Sequence changes in a minibinder against a PadR family regulator

The target was a PadR family transcriptional regulator from an uncultured Methanobrevibacter species, possibly a single domain of the protein. Its site was largely helical, with aromatic and aliphatic side chains interspersed with polar and charged ones.

Target sequence: MSSKDTELNSDIVKKDKIVQYTVNGISRFLMLWIIMENGPIHGYRLMKQLDKFFENLIDVGSLRKSSASRVYPILKDMENNGLIIGEEKIQDNKKVIFYEITDAGRFLVCYIRDSYQIIRKTEQGALFADFINNEK

Starting 77-residue binder: MTEEELKSLFRPIRNGDTNLSPKPVSVLRRLLAFFFNGGDGDFDFDSLSAEELIAIFNFFIYGNFFFFSRERERERQ

Predicted structure:
Amino acid sequence: MSSKDTELNSDIVKKDKIVQYTVNGISRFLMLWIIMENGPIHGYRLMKQLDKFFENLIDVGSLRKSSASRVYPILKDMENNGLIIGEEKIQDNKKVIFYEITDAGRFLVCYIRDSYQIIRKTEQGALFADFINNEK
Amino acid sequence: MTEEELKSLFRPIRNGDTNLSPKPVSVLRRLLAFFFNGGDGDFDFDSLSAEELIAIFNFFIYGNFFFFSRERERERQ
Repeated sequence: MSSKDTELNSDIVKKDKIVQYTVNGISRFLMLWIIMENGPIHGYRLMKQLDKFFENLIDVGSLRKSSASRVYPILKDMENNGLIIGEEKIQDNKKVIFYEITDAGRFLVCYIRDSYQIIRKTEQGALFADFINNEK
Repeated sequence: MTEEELKSLFRPIRNGDTNLSPKPVSVLRRLLAFFFNGGDGDFDFDSLSAEELIAIFNFFIYGNFFFFSRERERERQ
């Protein structure tokens, strides 16, 4: 009982380190941005905002909804790096953790935004933005 | 990491200065590990020079534009 599809899928995951790292970076930047805009915010609401961002891909089945098992380790990593802080609060007689951006996290998000604006203002960056917006 | 540490790192990077002090280099390694090392990711940034670390960071920040715009390094002057 061996499946070529099962073995091939495993090899693809191992060979797609660059794709894995890219997804990690985008997810981390997007989550930081959501926390900056909507904080203080608890993990469940963060996951709903993340799903709202990708709703069209989720609706057609190209992407799964976010999950606690994927999101909370990222939140822990953000806390460990000082980019967000969590604070326990009581909501509906239960303890929940609300997250908000730190000065460091805010500075990092804004630096990335500003760096992207530098590229977008070039002739080639503007052409690429027009292409992405399907405005040619 | 702190806002002041990030400022001390980003100011020289924005100005094209690759001669970083040891603390900014340490901060840069932490940033790259944060963005690039997922659950099973294990990128070894300790063996890279400050210039190489800056190049990887800029590639991530600027995406394909930096990769396709090799002429940008001459425009930094």

All structures and changes in binding described here were predicted by computation, and none was measured. Initially, binder helix 1 lay along target F107 and Y111, helix 2 met target G25, R28 and N81, and helix 3 reached target I112, Y116 and I119. Each design was made from, and compared with, the parent sequence, meaning the best design up to that point.

The changes F34L and F43I gave a predicted gain in binding. In helix 2, the smaller L34 kept its backbone hydrogen bond to target R28 and its contacts with D77 and M78, but left L32 and L83. Binder loop residue I43 settled against target Y21, which the phenylalanine had only grazed, while the backbones of binder F36 and G41 formed hydrogen bonds to target N24 and Y21, respectively. The loop may have seated better, although neither change was tested alone. Both were carried forward.

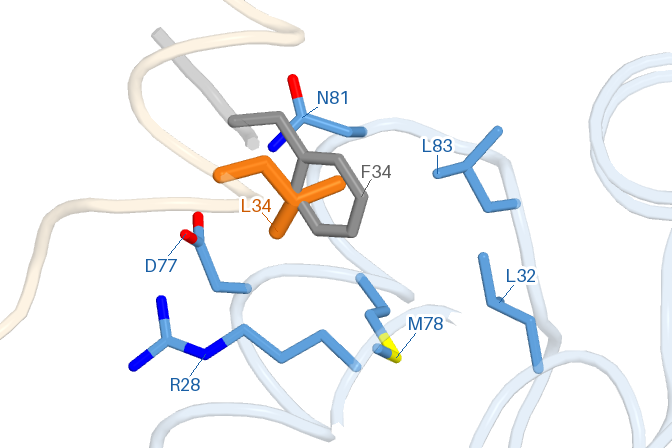
Binder change F34L, with the old side chain gray, the new one orange, and target residues including R28, D77 and M78 blue. These views use one predicted model apiece and draw its polar contacts as dashes; only those that persist from model to model count as bonds in the text.

F35R with R72Q produced a large predicted loss, and the binder could no longer be placed reliably. Binder F35 had occupied a mostly nonpolar patch formed by target G25, R28, F29, L32 and L108, whereas binder R72 had no lasting contact. The cost of burying a charge at position 35 was the likelier cause.

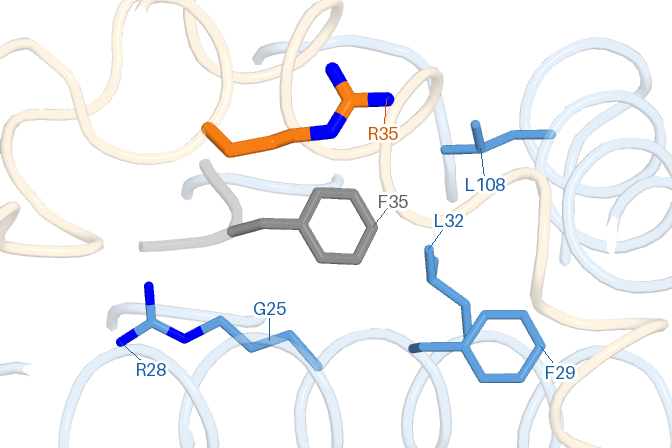
F35R overlaid on the parent pose, among target G25, R28, F29, L32 and L108.

Predicted binding was much weaker with E3Q and F57V, which left no dependable model of the complex. Binder E3 had touched target F107 near the like-charged D103, so neutralizing it might have seemed helpful. Binder F57, however, had rested against target Y111, and valine may have been too short to replace that ring.

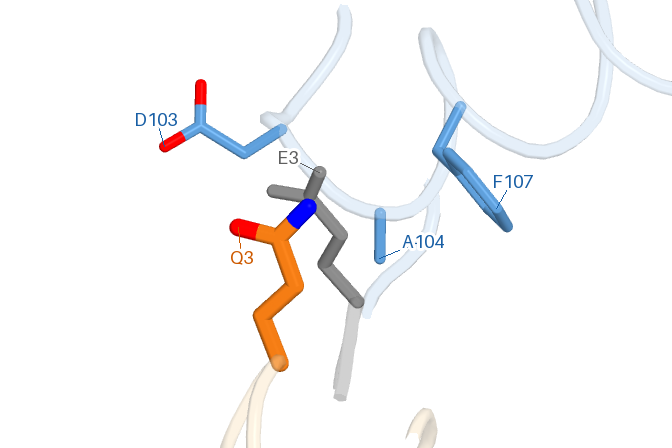
E3Q overlaid on the parent pose, beside target D103, A104 and F107.

Together, F10V and R30E were predicted to destabilize the complex. In helix 1, V10 still met target F107 and Y111 but no longer reached L108. In helix 2, E30 lacked the arginine's hydrogen bond to target N81. Either loss could have outweighed the contacts gained elsewhere, such as that of binder L31 with target L108.

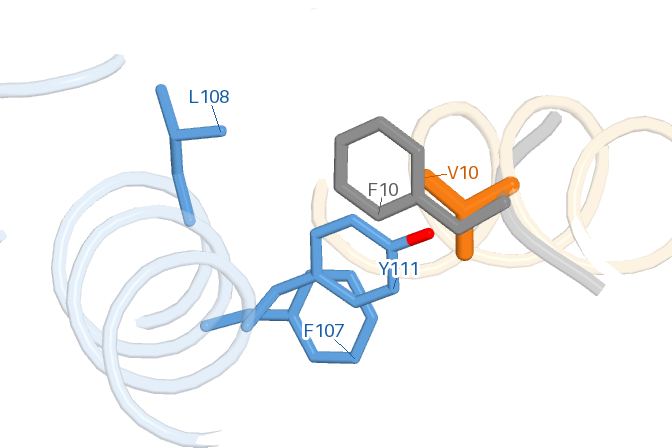
F10V with target F107, L108 and Y111.

Combining L6P and F36L led to a large predicted loss, with no well-defined binding position. Binder L6 had touched target A104 and F107, and binder F36 had lain against target Y21. Proline lacks a backbone amide hydrogen and may have disrupted helix 1, while leucine removed an aromatic ring from helix 2.

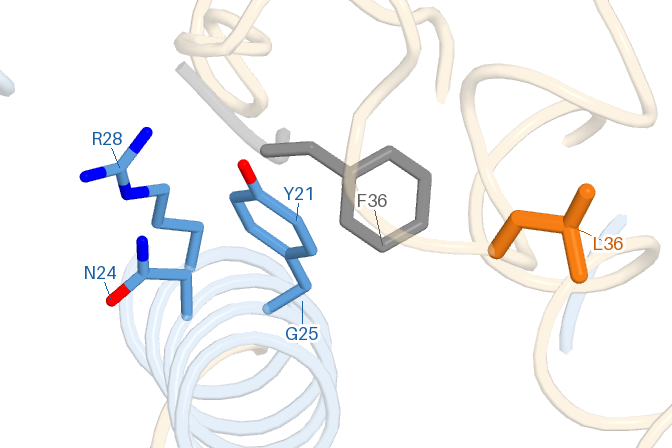
F36L overlaid on the parent pose, near target Y21, N24, G25 and R28.

The design carrying F35I and F65Y had far weaker predicted binding, and its placement was uncertain. Isoleucine branches close to the backbone and may have fitted poorly where binder F35 had met target F29, L32 and L108. In helix 3, tyrosine added a hydroxyl to a ring that had contacted target Y116, R120 and F128. This pair alone could not separate the two effects.

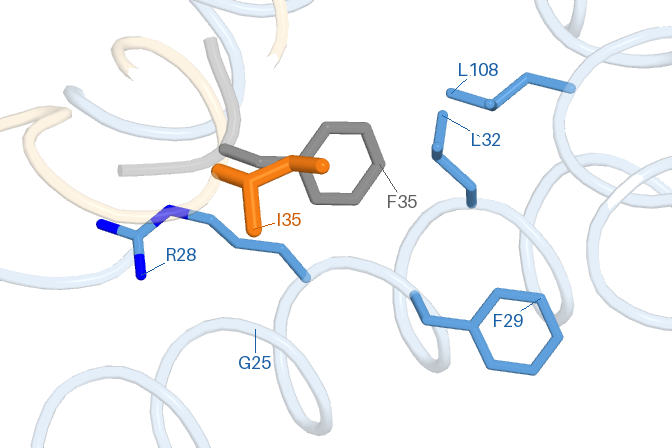
F35I among target G25, R28, F29, L32 and L108.

L6W and F67I were predicted to destabilize the complex severely, leaving no reliable arrangement of the chains. Tryptophan may have been too bulky for the space beside target A104 and F107. Isoleucine also replaced the helix 3 ring that had touched target I26.

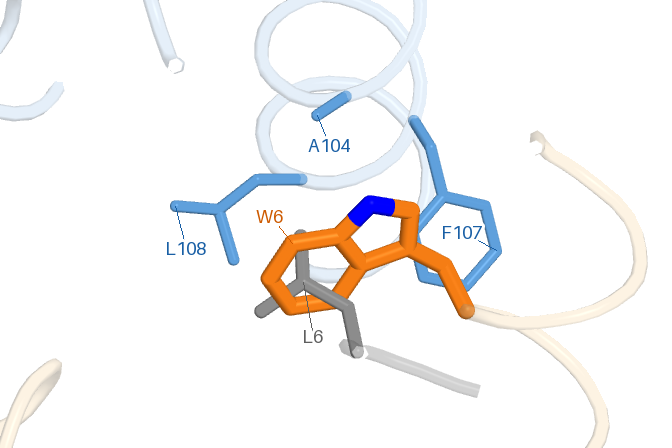
L6W beside target A104, F107 and L108.

With N64S and F65Y, predicted binding was stronger. Binder S64 formed a hydrogen bond to target Y116, which the asparagine had merely touched. Binder Y65 stayed against target Y116 and R120 and exchanged F128 for I119 and G125, while binder I61 also reached target Y116. The shorter serine may have let helix 3 fit better around that tyrosine. Both changes were retained, and the tolerance of Y65 here pointed to F35I as the likelier problem in the earlier pairing.

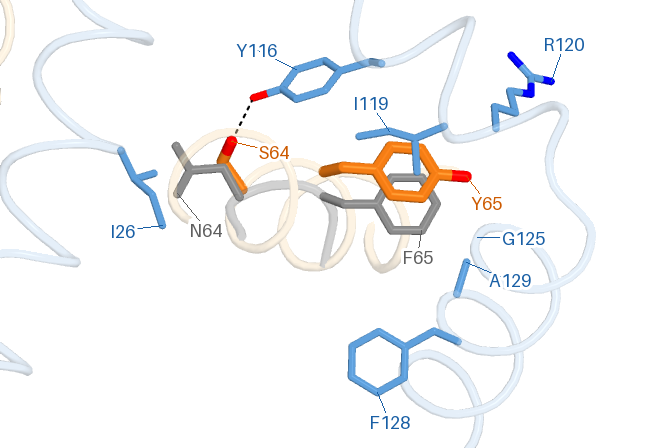
N64S and F65Y with target residues including Y116, I119, R120 and G125.

A large predicted loss followed M1K and I13F, and the binder's position became uncertain. Binder M1 had lain against target N81 and L83, where a charged lysine may have been a poor substitute. Binder I13 had only brushed target Y111, but a larger ring there could have crowded helix 1.

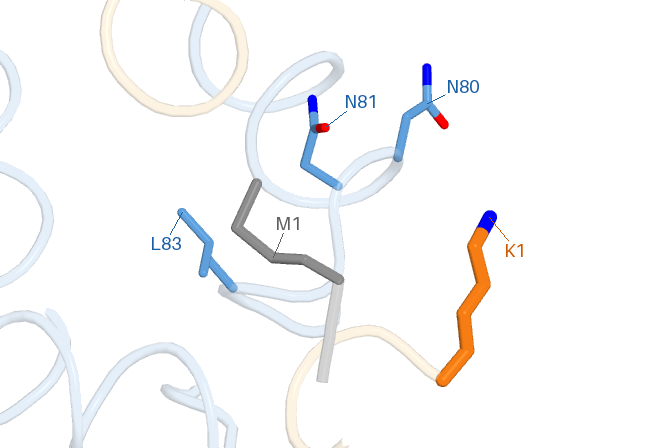
M1K overlaid on the parent pose, near target N80, N81 and L83.

F66V and E71V left predicted binding essentially unchanged and were not kept. In helix 3, V66 preserved the contact with target F128, and position 71 only skimmed target N133 with either side chain. Neither the ring nor the charge appeared essential.

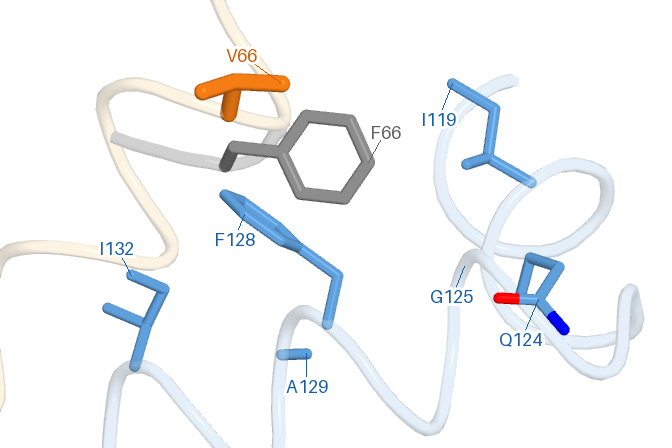
F66V with target F128 and surrounding residues, including I119 and I132.

The pair E3H and F67W gave a predicted loss. Binder H3 kept the contacts with target D103 and F107 without the like-charge pairing. Binder W67 still met target I26 and F54 but lost F53, and a backbone hydrogen bond from binder F35 to target R28 disappeared. The larger indole may have fitted this nonpolar patch less well, masking any benefit at position 3.

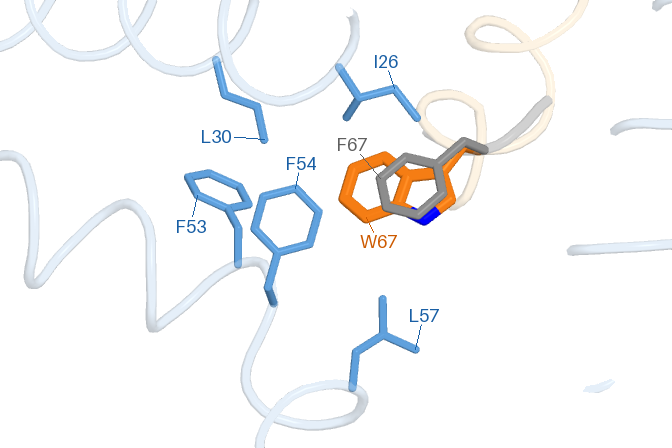
F67W among target I26, L30, F53, F54 and L57.

S69L and R70S were predicted to stabilize the complex. Binder S69 had made only glancing contact with target A129 and N133, whereas L69 rested against A129 and I132. Binder S70 largely gave up the arginine's contact with target I132. Leucine plausibly covered this nonpolar surface better than a charged neighbour had, although its contribution was not isolated. Both changes entered the parent sequence.

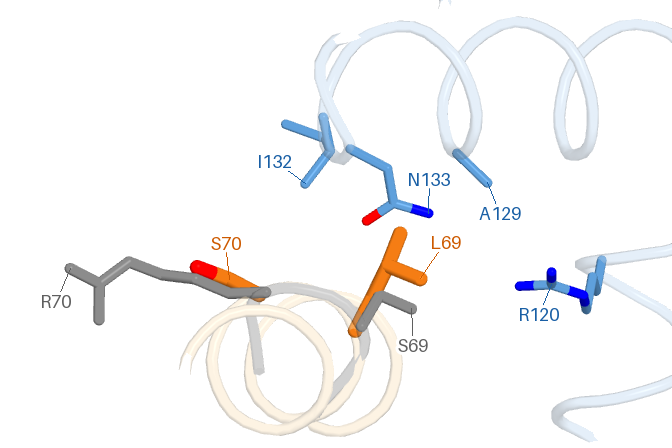
S69L and R70S near target R120, A129, I132 and N133.

Predicted binding weakened with F10I and R74E. Like valine before it, binder I10 touched target F107 and Y111 but fell short of L108, and binder I61 shifted from target Y116 to Y111. Binder position 74 had no persistent contact in either form, suggesting that the lost reach of F10 mattered more.

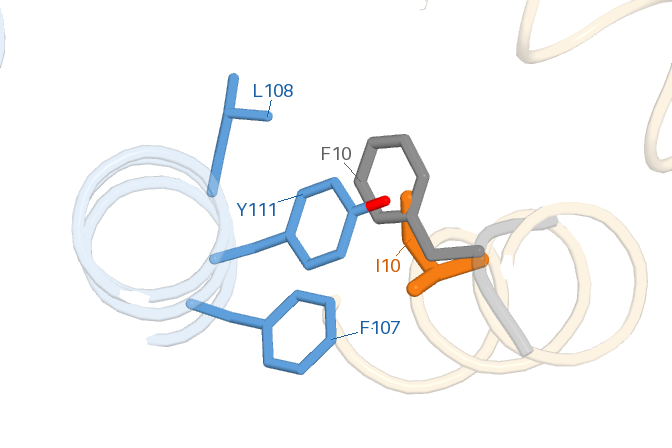
F10I with target F107, L108 and Y111.

I13N together with D40A caused a large predicted loss. Alanine removed the salt bridge between binder loop residue D40 and target K17. In helix 1, N13 lost a marginal contact with target Y111, F10 parted from target L108, and R14 lost both its contact with target Y111 and its hydrogen bond to S115. Either region, or both, could have been responsible.

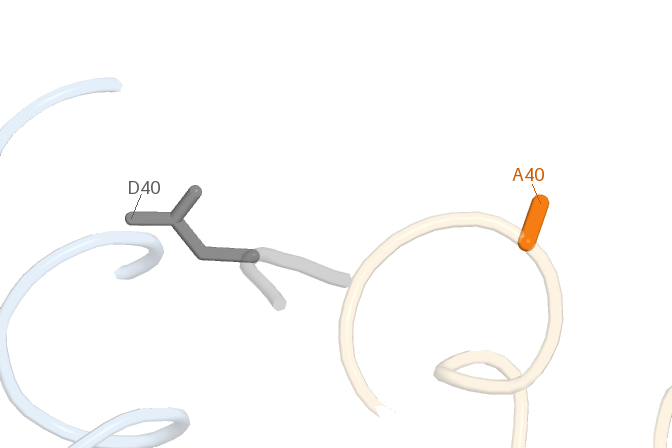
D40A with the parent binder overlaid on the new pose, and no target residue near enough to be drawn.

For A33P and F67D, predicted binding was far weaker, and no trustworthy pose emerged. Binder A33 had scarcely met target R28, so any harm from proline probably came through distortion of helix 2. Aspartate put a charge where binder F67 had lain among target I26, F53 and F54, which offered no countercharge.

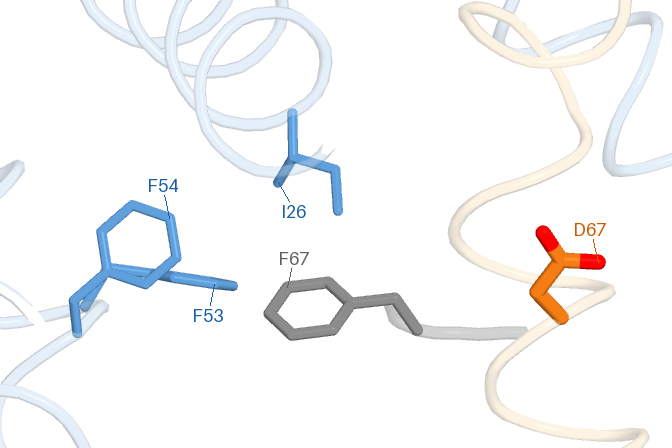
F67D overlaid on the parent pose, beside target I26, F53 and F54.

L6A and Y65L were predicted to destabilize the complex markedly. The small binder A6 kept target F107 but lost A104, and nearby, binder M1 lost its packing against target N81 and L83. Binder L65 touched target S115 and Y116 but no longer I119 or R120. The smaller side chains may have loosened helices 1 and 3 at once.

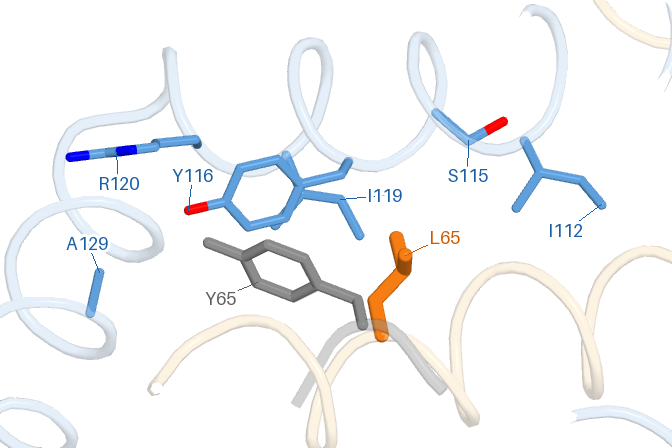
Y65L with target residues including S115, Y116, I119 and R120.

The best design overall carried F34L, F43I, N64S, F65Y, S69L and R70S. Its predicted binding was far stronger than that of the starting binder, and its interface was modelled with confidence.

Final sequence: MTEEELKSLFRPIRNGDTNLSPKPVSVLRRLLALFFNGGDGDIDFDSLSAEELIAIFNFFIYGSYFFFLSERERERQ

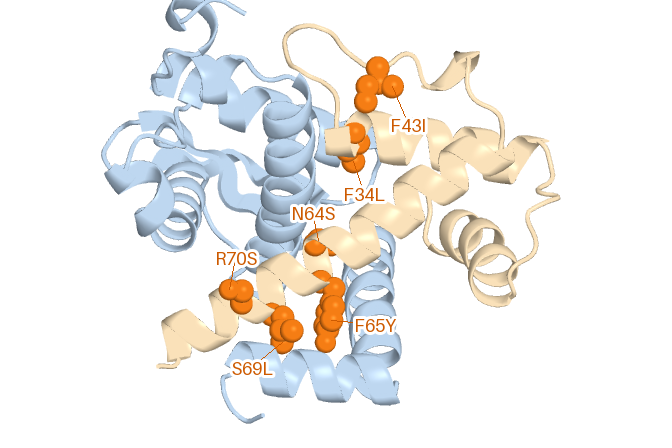
The whole final complex, with the target pale blue, the binder pale orange and the side chains that differ from the start as orange spheres.

Because changes came in pairs, preferences at single positions remained inferences. The predictions favored phenylalanine at binder position 10 against target F107, L108 and Y111, at 35 against target F29, L32 and L108, and at 67 against target I26, F53 and F54. They also favored a medium-sized leucine at binder position 6 and keeping binder M1, F36 and F57. Predicted gains came with aliphatic side chains at binder positions 34, 43 and 69, and with a small hydrogen-bonding residue at 64 beside a tyrosine at 65, both facing target Y116. The favored designs preserved polar links from binder D40, R30 and R14 to target K17, N81 and S115, respectively. The predictions argued against prolines in the helices, charges in the nonpolar patches, valine or isoleucine in place of the central phenylalanines, and tryptophan at binder positions 6 or 67.